Reading a minibinder interface with the Rho-binding antiterminator

A valine on one strand of the Rho-binding antiterminator from Xanthomonadales offers a binder both a greasy side chain and a backbone open to hydrogen bonding. Its partner here is a helical minibinder of 85 residues. Every structure and outcome below is a computed prediction, not a laboratory measurement.

Target: MAGMVLKHLYHARGSDGNDYEIHVYVEPASHENAHIERLAKVCLADGGELEVLSKRHYRIVASGVTLEAHDADAI

Starting binder: SRKRRARRKIERLLDQTRRLLSQVSDEEAKRELNTLMAELYFILNKLDGVGDGVRSNYDRADLLDIENVAREIRRDFERIRRRFG

Predicted starting complex, target first:
């Protein structure tokens, strides 16, 4: 997928007791003076789709497992 | 301050996005709004990194970029609302 760059990854605890790795992808800046990337996608390491429930809280679409992240840079 | 005003604008958009997400049943609309939720949390984290009273060229440029991205997200939100609201 052209233009997306992996910016962050962090772990989240699942309601099922498992740990999951979350990947945050960004688009490159759209013009030469821009310094802030725009977020493109947030997903599991395997590409699994997430719902954003609130800050640091997600649900895995496929399984319904809810996630909580504690990393300082978590979305 | 300008930083605080930007934060309030972003937080209001986040609230509006969350409300619309709770109202729509269309799966594509849900995915689009979910992406906006993530984008808003992402730029709030960026805004927290901008210096409060420091007027460096980098802080000013970052704040301007954040404001521009927030406006783009607002336009996307309004487009979705018009289509599905």
């Amino acid at each position: 997928m052209a233009g997306m760059v992996l910016k962050h990854l962090y772990h989240a605890r699942g309601s099922d007791g498992n740990d999951y790795e979350i990947h945050v992808y960004v688009e490159p800046a759209s013009h030469e003076n821009a310094h802030i990337e725009r977020l493109a996608k947030v997903c599991l390491a395997d590409g699994g789709e997430l719902e954003v429930l609130s800050k640091r809280h997600y649900r895995i679409v496929a399984s319904g497992v809810t996630l909580e992240a504690h990393d300082a840079d978590a979305i | 301050s300008r930083k605080r005003r930007a934060r309030r604008k972003i937080e209001r958009l986040l609230d509006q996005t969350r409300r619309l997400l709770s109202q729509v049943s269309d799966e594509e609309a849900k995915r689009e709004l979910n992406t906006l939720m993530a984008e808003l949390y992402f730029i709030l984290n960026k805004l927290d990194g901008v210096g409060d009273g420091v007027r460096s060229n980098y802080d000013r440029a970052d704040l301007l970029d954040i404001e521009n991205v927030a406006r783009e997200i607002r336009r996307d939100f309004e487009r979705i609302r018009r289509r599905f609201g």

That valine is target V52. Binder helix 2 lies across it and target L39, K55 and I75, while helix 3 meets target H35, I36 and R38. Each mutant is built on the baseline, the best design so far, and compared with it. Residues belong to the binder unless marked as the target's.

Problem: What does M37→W do in helix 2?

Solution: It is predicted to weaken binding greatly. Like methionine, tryptophan touches target V52, and it adds contact with target S54 and a hydrogen bond to the target L53 backbone. However, N34 loses its bond to target L50 and Y41 leaves target V52, suggesting that the bulky ring displaces its neighbours.

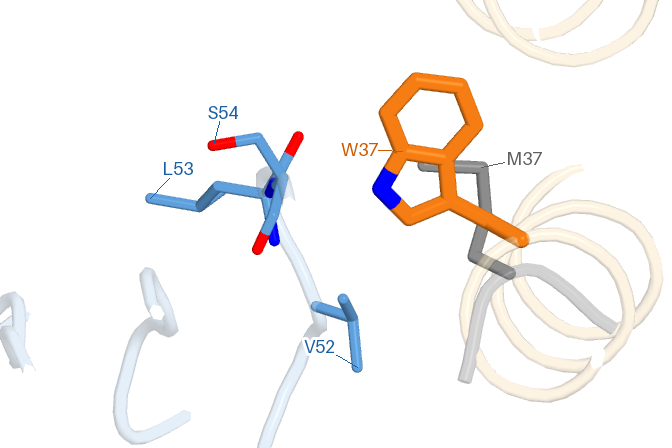
M37→W beside target V52, L53 and S54, with the old side chain gray, the new one orange and target residues blue. The close-ups each come from a single predicted structure, whose polar contacts are dashed; only those that persist from model to model count as bonds in the text.

Problem: How does D62→L/E72→P fare in helix 3?

Solution: The pair is predicted to be neutral and is not kept. Position 62 shifts from target I36 to target H35, and proline replaces a salt bridge to target R38 with simple packing. New contacts from Y58 and D65 to target H35 may offset that loss.

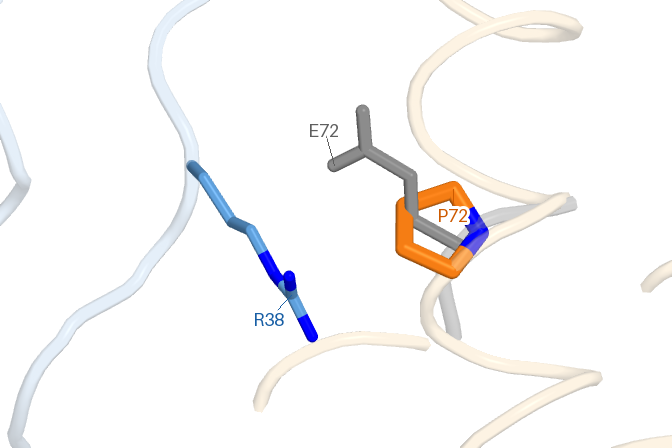
E72→P beside target R38.

Problem: What follows from L21→F/A38→L?

Solution: The modelled interface improves, and this mutant becomes the baseline. In helix 1, F21 reaches target E51, where leucine had no steady contact. In helix 2, L38 trades alanine's contact with target L39 for target V42 and V52. Larger nonpolar side chains plausibly fill space better, but neither mutation can be credited alone.

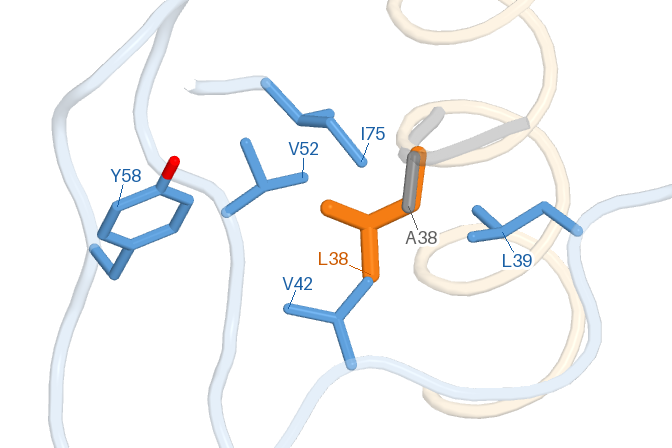
A38→L among target L39, V42 and V52.

Problem: What is the effect of A61→L/D65→S?

Solution: Predicted binding is about unchanged, and the baseline stays. Leucine touches target H35 as alanine does. Serine loses aspartate's hydrogen bond to the target I36 backbone but keeps the one to target H35, which may suffice.

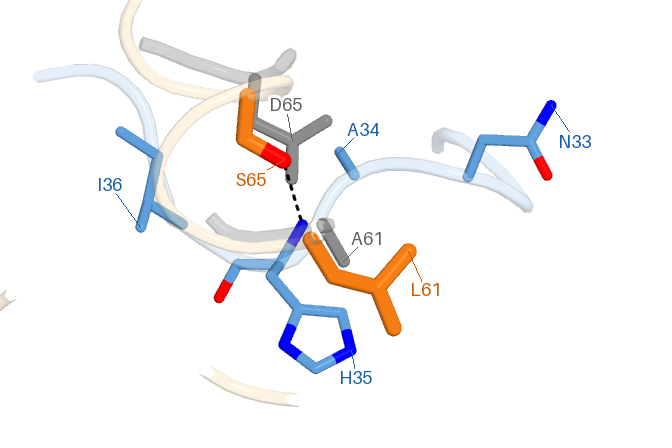
A61→L/D65→S along the target loop from N33 to I36.

Problem: How does the interface respond to N34→K/N45→H?

Solution: The modelled interface deteriorates sharply. N34 hydrogen-bonds to the backbone of target L50 and V52, and lysine keeps only the latter bond. Histidine rests against target D73 and I75, giving up the bonds from N45 to target K55 and A74. Either loss could matter, and the pair is dropped.

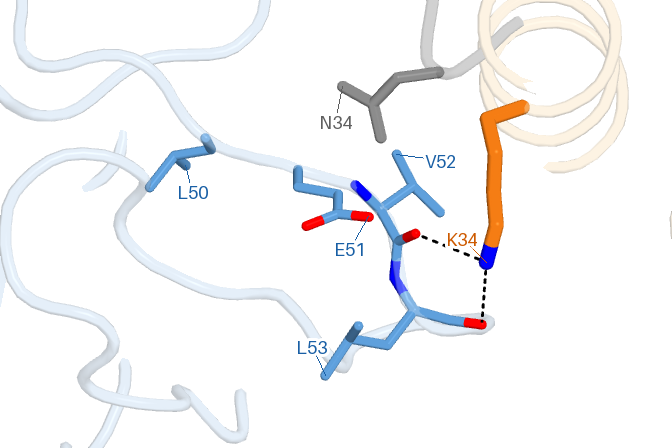
N34→K beside target L50, E51 and V52.

Problem: What happens with L38→D?

Solution: This mutant is expected to be a much weaker binder. Aspartate stays near target V52 but exchanges target V42 for target L39, while Y41 and N45 lose contacts at the target's C-terminus. Burying a charge among nonpolar side chains is the likely cost, so L38 stays.

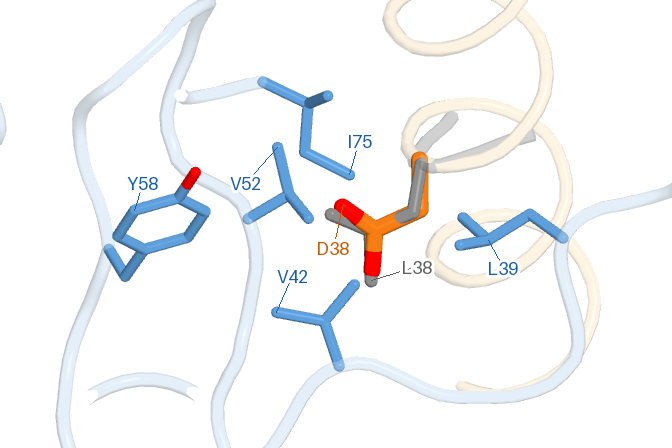
L38→D among target L39, V42 and V52.

Problem: What comes of D62→K/V69→E?

Solution: The pair is predicted to be strongly deleterious and is discarded. In the baseline, D62 only grazes target H35 and I36, and V69 leans on target R38. The mutant cannot be placed reliably on the target, so contacts cannot explain the result.

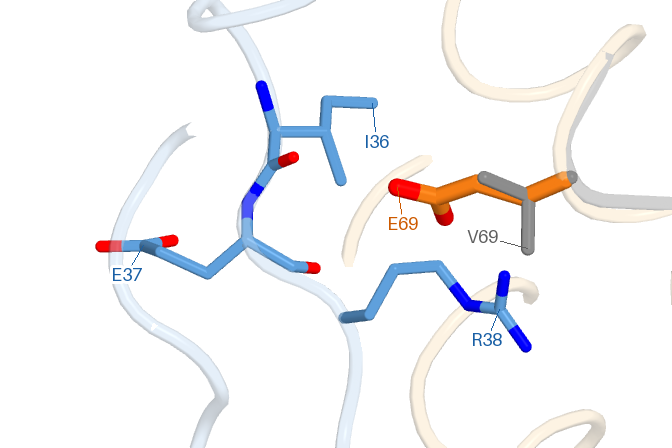
V69→E laid onto the baseline's pose, near target I36, E37 and R38.

Problem: How does N34→R compare with the baseline?

Solution: It is predicted to weaken binding severely. Arginine lies against target E51 and V52 but makes neither of asparagine's backbone hydrogen bonds, and F21 and M37 lose their contacts with that strand. The short amide seems better matched to this backbone, and it stays.

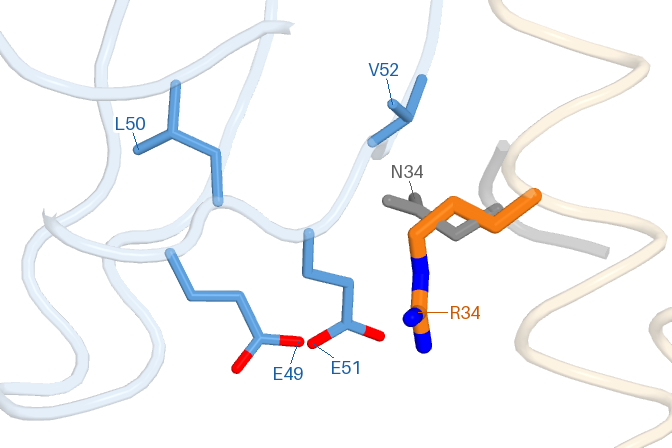
N34→R beside target E49, L50, E51 and V52.

Problem: What does N34→K/L38→F bring?

Solution: The modelled interface deteriorates greatly, so neither mutation is kept. Lysine forms a salt bridge with target E49 but loses the bond to target V52. Phenylalanine extends leucine's contacts to target L39, L50 and Y58. The lost bond or crowding by the ring may outweigh these additions.

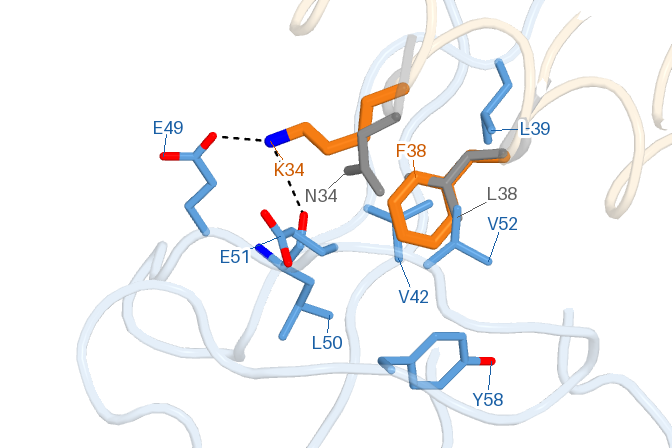
N34→K/L38→F with target L39, V42, E49, L50, V52 and Y58.

Problem: Does D15→S/D65→E change anything?

Solution: It is predicted to be neutral, and the baseline holds. Position 15 has no lasting target contact in either form. Glutamate still touches target I36 but loses aspartate's backbone hydrogen bonds, so these appear dispensable in this setting.

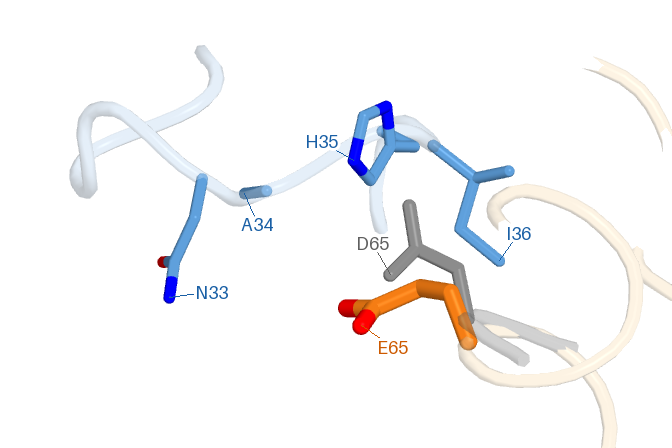
D65→E along the target loop from N33 to I36.

Problem: What is the outcome of K46→W?

Solution: The modelled interface holds level, and K46 stays. Lysine forms a salt bridge with target E37 but sits near the like charge of target K7. Tryptophan gives up both and lies against target I36 and E37, perhaps an even trade.

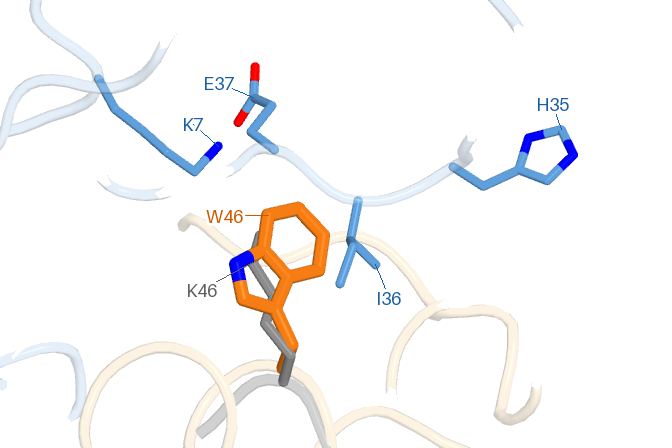
K46→W near target K7, I36 and E37.

Problem: How does Y41→E perform?

Solution: It is expected to be a weaker binder and is set aside. Glutamate gains a salt bridge to target K55 but loses tyrosine's bond to that residue's backbone and its packing against target V52 and S54. A charge pair apparently cannot replace the ring's broad coverage.

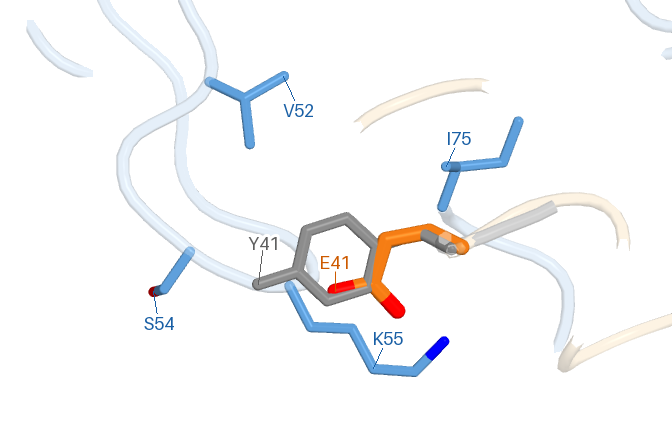
Y41→E among target V52, S54, K55 and I75.

Problem: What does D62→V do?

Solution: It is predicted to be beneficial and joins the baseline. Valine, like aspartate, only brushes target H35 and I36, so its own contacts do not explain the gain. The effect may be indirect: N45 adds a hydrogen bond to the target D73 backbone, and D65 swaps its bond to target I36 for bonds to the target A34 backbone and target H35 side chain.

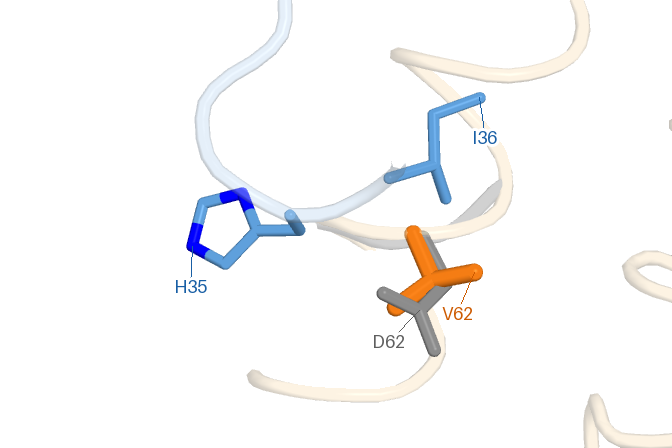
D62→V beside target H35 and I36.

Problem: Where does D65→Y/V69→L lead?

Solution: The pair is predicted to weaken binding and is not adopted. Leucine touches target R38 as valine does. Tyrosine keeps contact with target N33 and I36 but loses the hydrogen bonds to target A34 and H35.

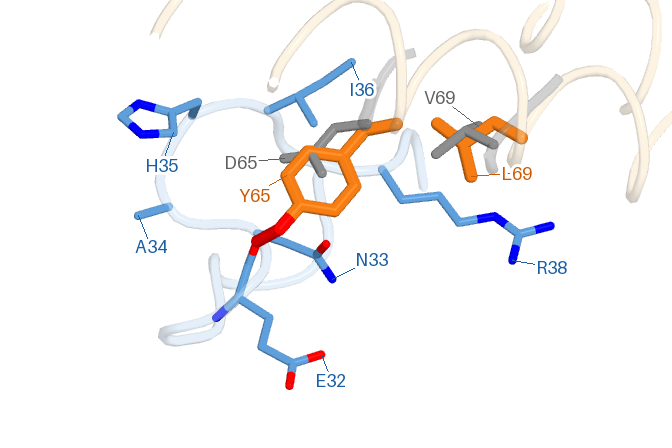
D65→Y/V69→L with target N33, A34, H35, I36 and R38.

Problem: What about D65→Y alone?

Solution: It too is predicted to be deleterious, so the decline does not require V69→L. Tyrosine now touches only target I36, and A61 leaves target H35. Since serine and glutamate are tolerated in earlier pairs, ring bulk may matter as much as lost hydrogen bonds. D65 stays.

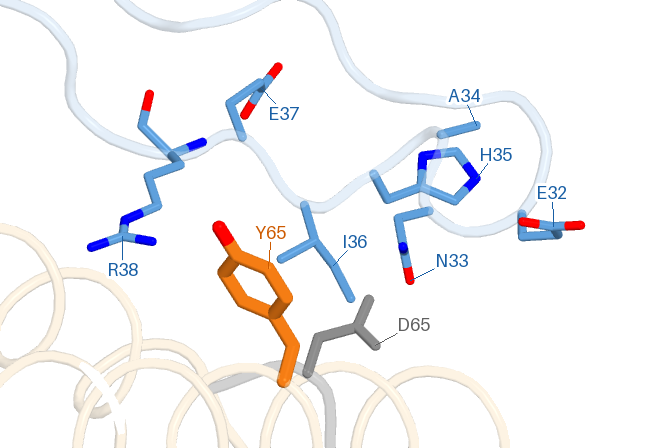
D65→Y along target residues E32 to R38.

Problem: What results from N34→Y?

Solution: This mutant is expected to be a far weaker binder and is dropped. Tyrosine covers target L50, E51 and V52 but loses the backbone bond to target V52. M37 also leaves that valine and Y41 leaves target I75, suggesting that the ring unseats helix 2.

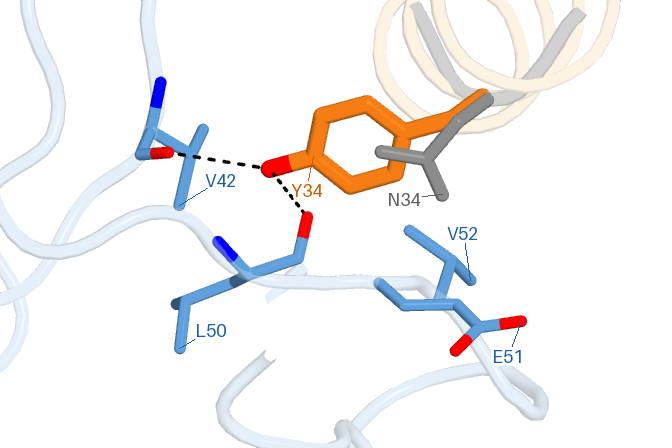
N34→Y beside target V42, L50, E51 and V52.

Problem: How does A61→H affect the interface?

Solution: It is predicted to be neutral, and A61 is retained. Histidine touches target H35 just as alanine does, and losing the bond from N45 to target D73 carries no evident cost.

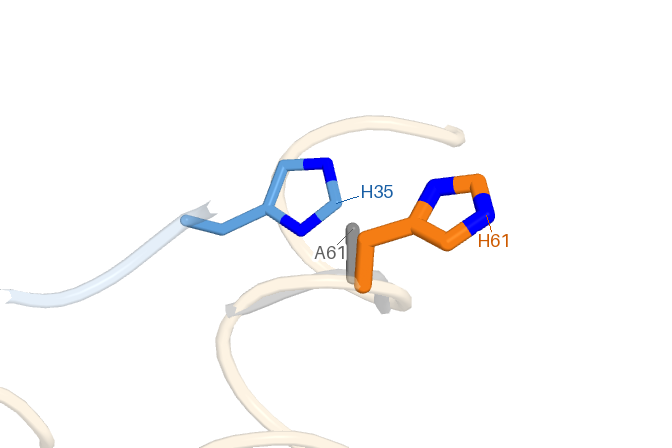
A61→H beside target H35.

The best design overall carries L21→F/A38→L/D62→V. Its interface is modelled with confidence, and it is expected to be a much stronger binder than the start.

Final binder: SRKRRARRKIERLLDQTRRLFSQVSDEEAKRELNTLMLELYFILNKLDGVGDGVRSNYDRAVLLDIENVAREIRRDFERIRRRFG

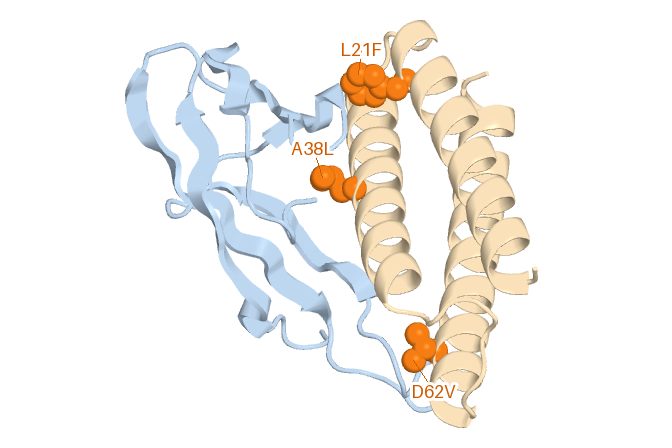
The final complex, with the target pale blue, the binder pale orange and the side chains changed by L21→F/A38→L/D62→V as orange spheres.

The predictions favor a binder whose helix 2 fits closely along the strand bearing target V52. Position 34 prefers asparagine, bonded to the backbone of both target L50 and V52, and every mutant replacing it fares far worse. Around it, the favored side chains are a flexible methionine at 37, a nonpolar leucine at 38 (tested together with phenylalanine at 21) and a tyrosine at 41 spanning target V52 to I75. N45 adds hydrogen bonds near the target's C-terminus, though it is never changed alone.

Near target H35 and I36, the predictions favor valine over aspartate at 62 and a polar, nonaromatic residue at 65, while positions 46 and 61 appear tolerant. They argue against long or bulky residues at 34, tryptophan at 37, acids at 38 or 41, tyrosine at 65, and lysine at 62 combined with glutamate at 69. An added contact or salt bridge is a poor bargain in these models when it costs the existing fit along the strand.